Designing a minibinder against a HicA-like toxin

The target is a HicA-like toxin from a bacterial HicAB toxin-antitoxin system. Its sequence is: MSGNLLKETLSLFESGKALRCKEVIAALETLGFEVRDGKRGGHKVYVHDGLNDFHSSAFNCDHGKNPQIKPAYIKKIVKVLKQYEQELLELLGEK

The starting binder is a helical miniprotein of 63 residues: QKNLSIDEIERRADKLIDYGSMSDEQLDKYQDYLLRYDRGEDPEEILREASELIRMVERERAQ

Computed backbone of the complex, before any changes:
């Protein structure tokens, strides 16, 4: 029963549920991304050394305790995941 | 005409994003401005361009 990490992540991100910044970061890290803090609070930059032609992308977390991330950022992250879907599947050993 | 501060840019951008008023391209530009500003790249130019973007999106929303 091999995991289907990318499919599960896309299902979560496309669920329409409010997502916490911690949840999104954890999901990206599971897919092999590194998420770094930007200089400004809330600002996050994510990179993945294994993806060709992907340099980095970014999103903001909301303010406060256990902040959420706005859906517009989730949509853009989903686009990145779909753009690199085949490379991610290969790197994760999924089919 | 006067450049917005980086804090004002973020505050206004948050509202515009909440309203669904930024296209994917505009959101990409905004995020690139934040990244370049944080790296110290020509901050006056970046604030000017980001202010223009914010005001343009606000103007489009008001129509």

The site on the target spans a helix carrying Ala72, Tyr73, Lys76 and Lys79, strands carrying His43, Val45 and Ala58, and loops carrying Lys39, Arg40 and Lys70. Everything said here about binding, structures and outcomes alike, is computed rather than measured. Each mutant makes its edits to the running best, initially the starting binder.

Problem. Asp18, in the binder's first helix, forms a salt bridge with target Lys70. Leu27, in the second, rests against target Ala72, Tyr73 and Lys76. What does Asp18Glu/Leu27Lys do?

Solution. The modelled interaction gets much weaker, and no reliable pose emerges. A lysine probably fits poorly on a nonpolar patch flanked by positive charges, though either edit could contribute.

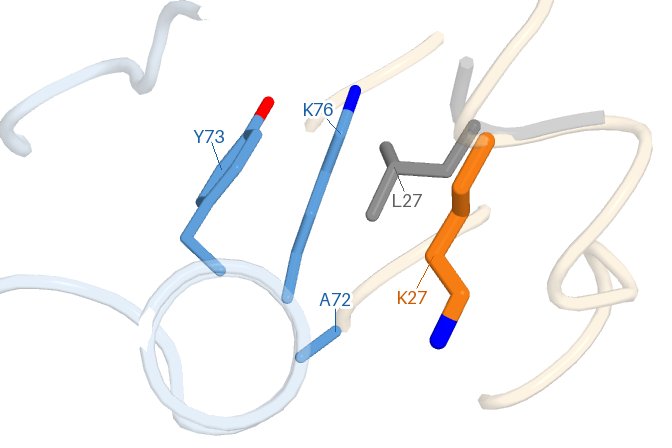
Leu27Lys beside target Ala72, Tyr73 and Lys76, with the old side chain gray, the new one orange and target residues blue. Dashes in these pictures mark polar contacts in a single prediction; the text counts only contacts that most of the models share.

Problem. Lys29 in the second helix and Pro43 in the third make no lasting contact with the target. Does Lys29Glu/Pro43Ile matter?

Solution. The modelled interaction is essentially unchanged, so the starting binder stays. Neither new residue engages the target, although binder Asp38 gains a hydrogen bond to the backbone of target Lys39.

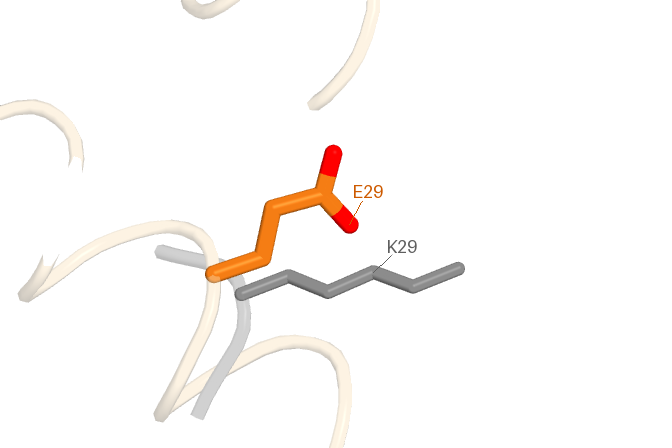
Lys29Glu, with no target residue near enough to draw.

Problem. Glu10 in the first helix pairs with target Arg40, and Asp24 in the second with target Lys79. What follows from Glu10Gly/Asp24Glu?

Solution. Predicted strength holds about level, and the edits are not kept. Gly10 only grazes target Arg40, which also loses its bridge to binder Asp7, while Glu24 reaches target Lys75 and Lys79. Gains may offset losses.

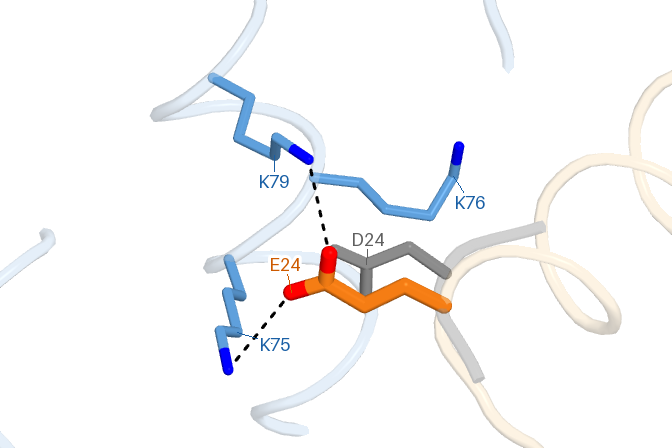
Asp24Glu with target Lys75, Lys76 and Lys79.

Problem. Leu27 lies on the target's helix, while Asp38, further along the binder's second helix, touches target Lys39. How does Leu27Asp/Asp38Glu fare?

Solution. The modelled interaction weakens sharply, leaving the binder's placement uncertain. Putting a charge at position 27 is again a plausible cause.

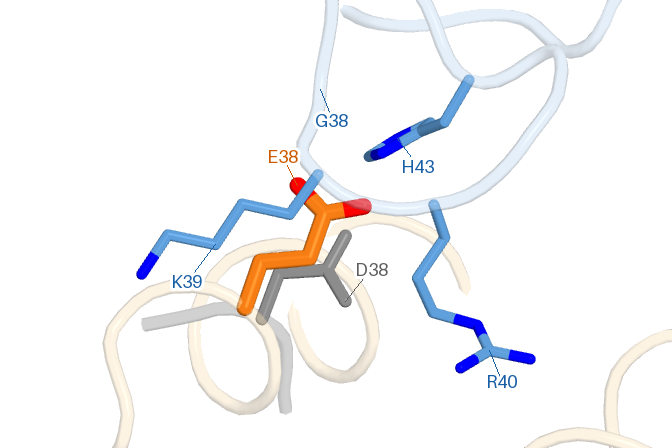
Asp38Glu with target Gly38, Lys39, Arg40 and His43.

Problem. Ile17 in the first helix meets target Lys70 and Tyr73, and Leu34 in the second meets target His43. What happens with Ile17Trp/Leu34Phe?

Solution. The result is a far weaker modelled interaction, without a dependable pose. One or both aromatic side chains may be too bulky.

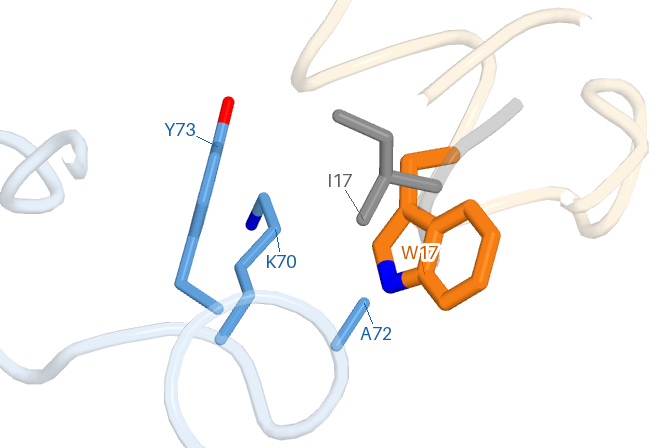
Ile17Trp with target Lys70, Ala72 and Tyr73.

Problem. In the second helix, Asp28 forms a salt bridge with target Lys76, and Asp38 leans on target Lys39. What about Asp28Tyr/Asp38Trp?

Solution. Predicted binding becomes much weaker, and the complex has no trustworthy arrangement. Trading two acids for large rings probably suits this positive surface poorly.

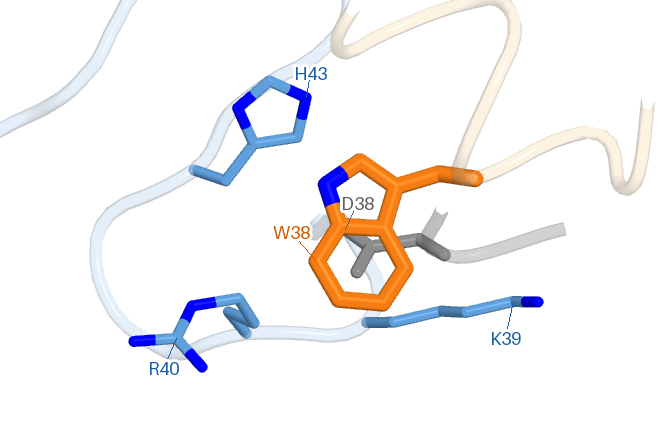
Asp38Trp with target Lys39, Arg40 and His43.

Problem. Asp24 pairs with target Lys79. Gln31, midway along the second helix, touches target Ala58 and Tyr73 and hydrogen bonds to target His43 and Tyr73. What does Asp24Glu/Gln31Ile do?

Solution. The modelled interaction gets much stronger, and this mutant becomes the running best. Glu24 keeps the bridge, and Ile31 nestles against target Ala58, Tyr73 and Lys76. Binder Glu10 gains a hydrogen bond to target His43, and binder Leu35 reaches target Ser56 and Ser57. Burying a nonpolar side chain may be worth more than glutamine's hydrogen bonds, but neither edit is tested alone.

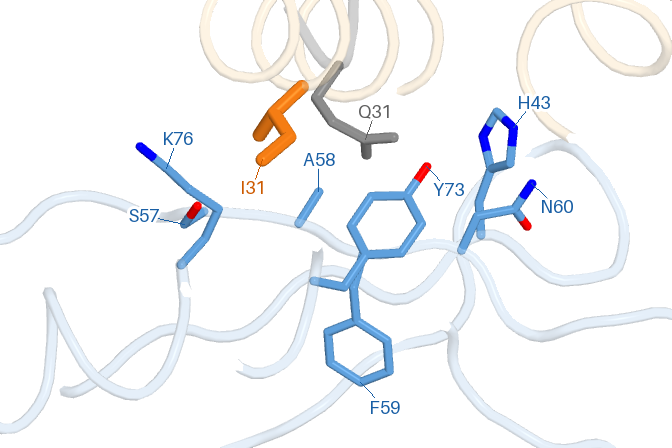
Gln31Ile among target residues including His43, Ala58, Tyr73 and Lys76.

Problem. Leu27 and Ile31 now share target Tyr73 and Lys76. Where does Leu27Glu/Ile31Phe lead?

Solution. It leads to a far weaker modelled interaction and no settled pose. Charge at position 27, crowding at 31, or both could be responsible.

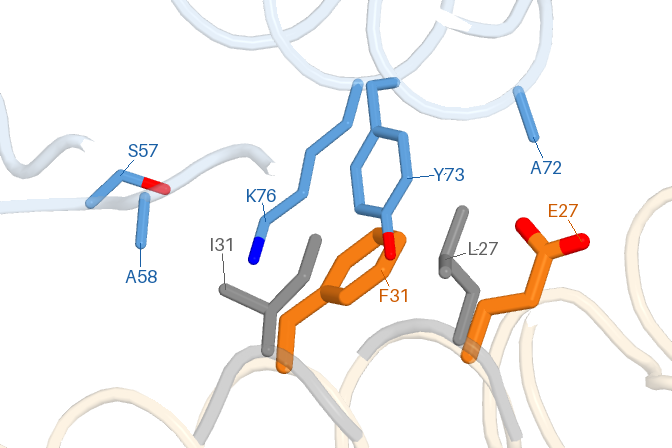
Leu27Glu/Ile31Phe with target Ser57, Ala58, Ala72, Tyr73 and Lys76.

Problem. Leu27 covers target Ala72, Tyr73 and Lys76, while Gly40, in a binder loop, just brushes target Lys39. What comes of Leu27Pro/Gly40Ala?

Solution. The modelled interaction weakens greatly. Pro27 retains only target Ala72, and Ala40 remains marginal. Binder Glu24 loses its bridge, and binder Asp28 switches from target Lys76 to Lys79. Proline may distort the helix.

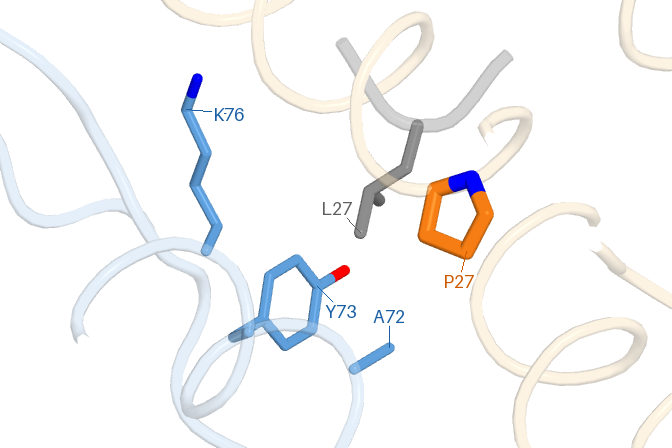
Leu27Pro with target Ala72, Tyr73 and Lys76.

Problem. Tyr37, late in the second helix, rests on target Arg40, and Gly40 skims target Lys39. How does Tyr37Asp/Gly40Trp turn out?

Solution. Modelled binding is much weaker, with no credible pose to inspect. The binder's loop may need glycine's small size or flexibility, though this mutant cannot separate the edits.

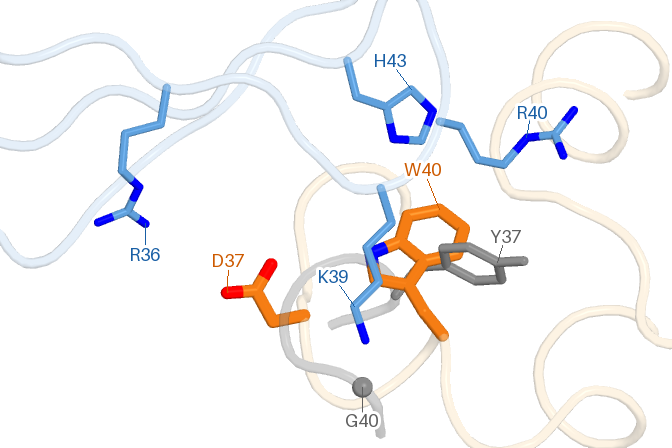
Tyr37Asp/Gly40Trp laid onto the earlier design's pose, with target Arg36, Lys39, Arg40 and His43.

Problem. In the first helix, Ile6 touches target Arg40, while Glu10 bridges to that arginine and hydrogen bonds to target His43. What is the effect of Ile6Asp/Glu10Trp?

Solution. The modelled interaction gets far weaker. The binder shifts, Asp6 has no stable partner, and Trp10 lies against target Lys70. Binder Asp7 and Asp18 lose their salt bridges, suggesting that the edits unseat the first helix.

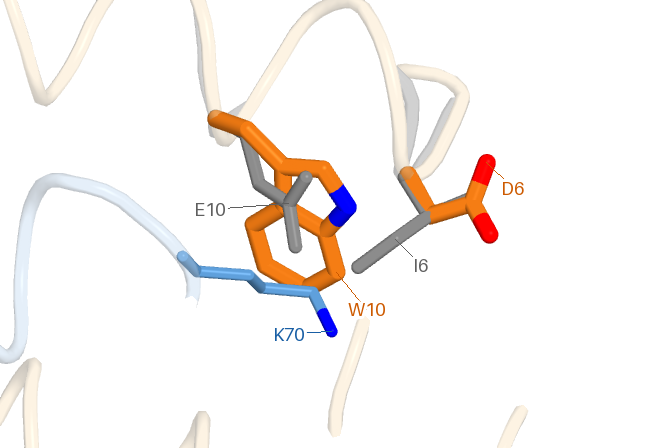
Ile6Asp/Glu10Trp with target Lys70, the old binder laid onto the new pose.

Problem. Ile31 contacts target Ala58, Tyr73 and Lys76. Asp38 now touches target Gly38 and hydrogen bonds to target His43 and the Lys39 backbone. What does Ile31Gln/Asp38Glu bring?

Solution. It brings a weaker modelled interaction. Gln31 hydrogen bonds to target His43, Asn60 and Tyr73, and Glu38 adds a bond to the backbone of target Arg40, but binder Leu35 leaves target Val45 and Ser56. Polar contacts may not repay the lost nonpolar packing.

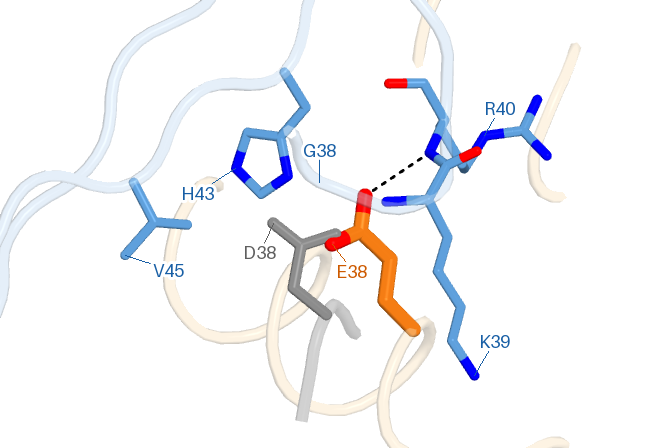
Asp38Glu with target Gly38, Lys39, Arg40, His43 and Val45.

Problem. Glu10 engages target Arg40 and His43, while Leu35 in the second helix lies across target Val45, Ser56, Ser57 and Ala58. What happens with Glu10Leu/Leu35Arg?

Solution. Predicted strength falls steeply. Leu10 keeps its neighbours without polar bonds, and Arg35 touches only target Ser56. Lost packing on the target's strands is a likely contributor.

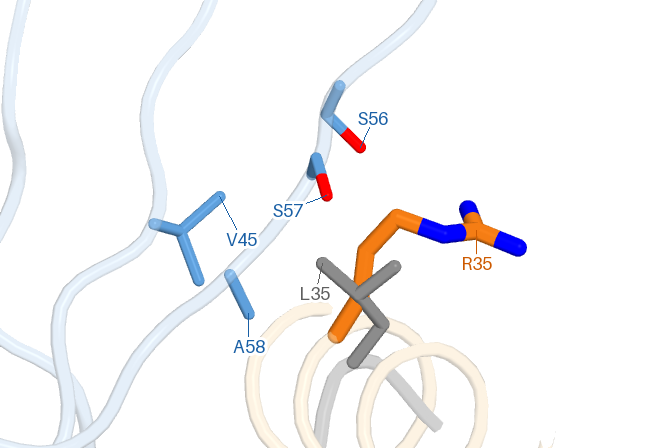
Leu35Arg with target Val45, Ser56, Ser57 and Ala58.

Problem. Asp7 and Asp18 in the first helix form salt bridges with target Arg40 and Lys70, respectively. How does Asp7Glu/Asp18Leu compare?

Solution. The modelled interaction is about the same, and the running best stands. Glu7 keeps its bridge and also lies against target Arg40, while Leu18 still touches target Lys70. The bridge from position 18 seems dispensable, or is offset by a new one between binder Asp38 and target Arg36.

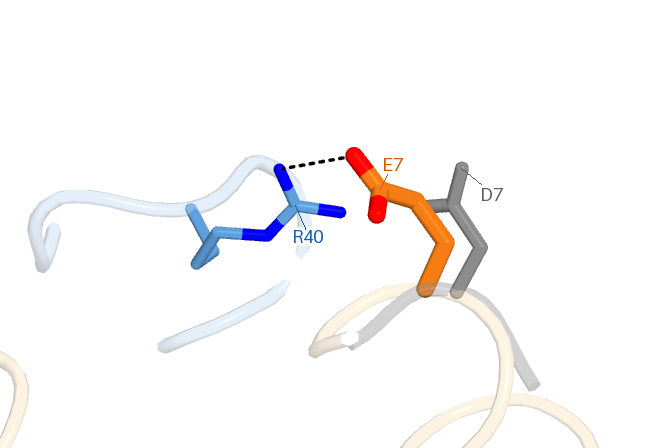
Asp7Glu with target Arg40.

Problem. With Glu10 bonded to target Arg40 and His43, and Ile31 seated on target Ala58, Tyr73 and Lys76, what does Glu10Gly/Ile31Leu do?

Solution. The modelled interaction gets weaker. Leu31 keeps the same partners, and the Gly10 backbone bonds to target Arg40, but binder Ile6 and Asp7 lose that arginine. Glycine was tolerated earlier, so leucine's shape may matter, or Glu10 may count for more now that it reaches target His43.

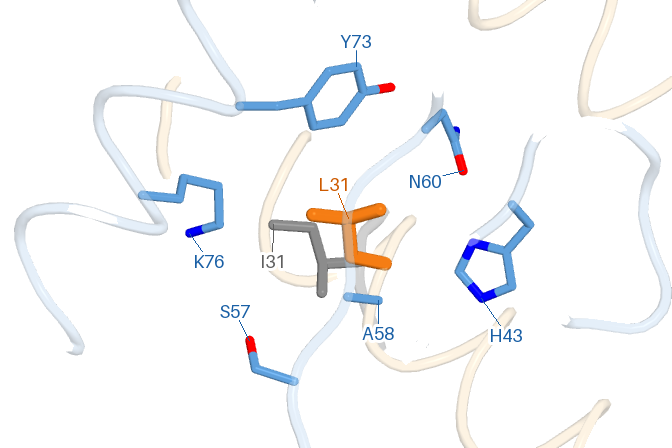
Ile31Leu among target residues including Ala58, Tyr73 and Lys76.

Problem. Glu10 and Asp18 pair with target Arg40 and Lys70, respectively. What results from Glu10Leu/Asp18Trp?

Solution. A much weaker modelled interaction results. Both new residues touch those partners but cannot form salt bridges, and binder Leu27 loses target Lys76. Replacing both acids with bulky nonpolar groups probably costs too much.

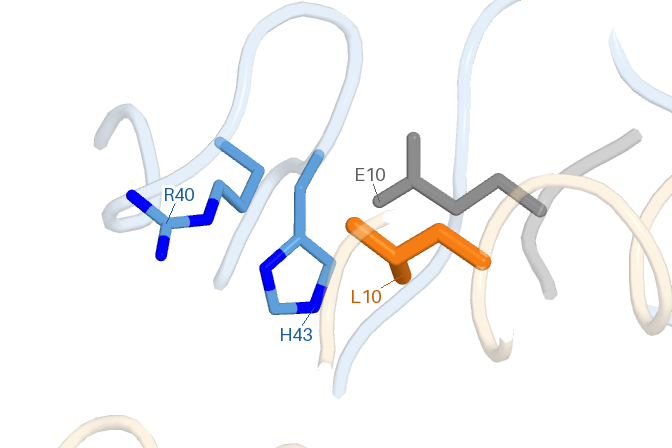
Glu10Leu with target Arg40 and His43.

Problem. Leu34 touches target His43, and Tyr37 lies against target Arg40. How does Leu34Met/Tyr37Asp fare?

Solution. The modelled interaction gets stronger, making this the running best. Met34 reaches target His43, Ala58, Phe59 and Tyr73. Asp37 bridges to target Arg40 in place of binder Asp7 and Glu10, and binder Asp38 pairs with target Arg36. Flexible packing and charge pairing may both help, and Asp37's presence here points to Gly40Trp as the earlier liability.

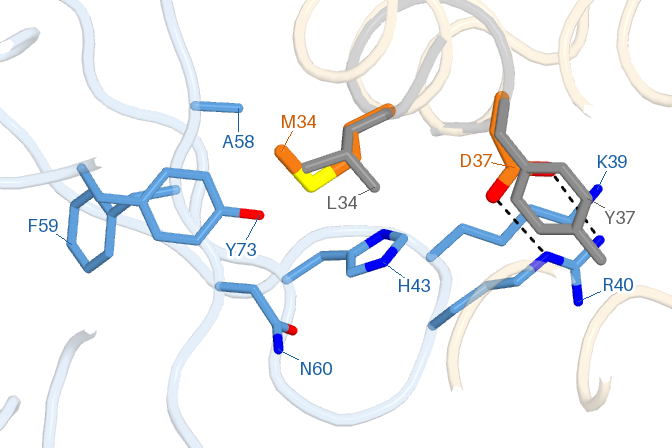
Leu34Met/Tyr37Asp among target residues including Arg40, His43, Ala58, Phe59 and Tyr73.

The best design overall carries Asp24Glu/Gln31Ile/Leu34Met/Tyr37Asp, with a confidently predicted interface and a modelled interaction much stronger than at the start. Its sequence is: QKNLSIDEIERRADKLIDYGSMSEEQLDKYIDYMLRDDRGEDPEEILREASELIRMVERERAQ

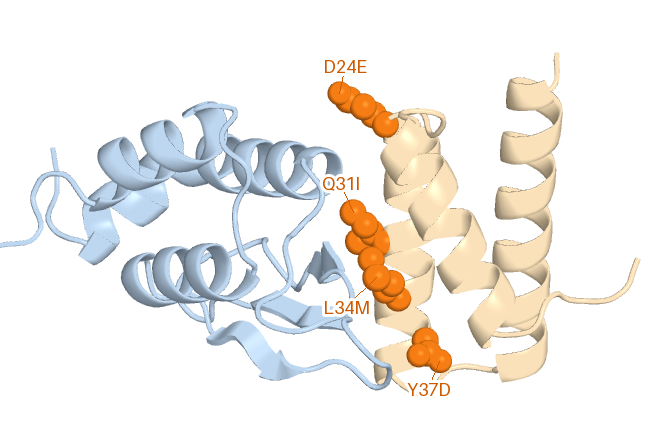
The final complex, target pale blue and binder pale orange, with side chains that differ from the start as orange spheres.

What does this target want? The predictions favor a nonpolar stripe on the binder's second helix: leucine at 27, isoleucine at 31, methionine at 34 and leucine at 35. Together with binder Ile17, it covers target His43, Val45, Ala58, Phe59, Ala72 and Tyr73. Around that stripe they favor acids, with binder Glu24, Asp28, Asp37 and Asp38 facing target Lys79, Lys76, Arg40 and Arg36, respectively, and binder Glu10 bonding to target His43.

Because the edits come in pairs, lessons about single positions remain inferences. The predictions lean against charge or proline at binder position 27, arginine at 35, bulky nonpolar groups at 10, and aromatic replacements in the stripe, among the surrounding acids or at the binder's Gly40.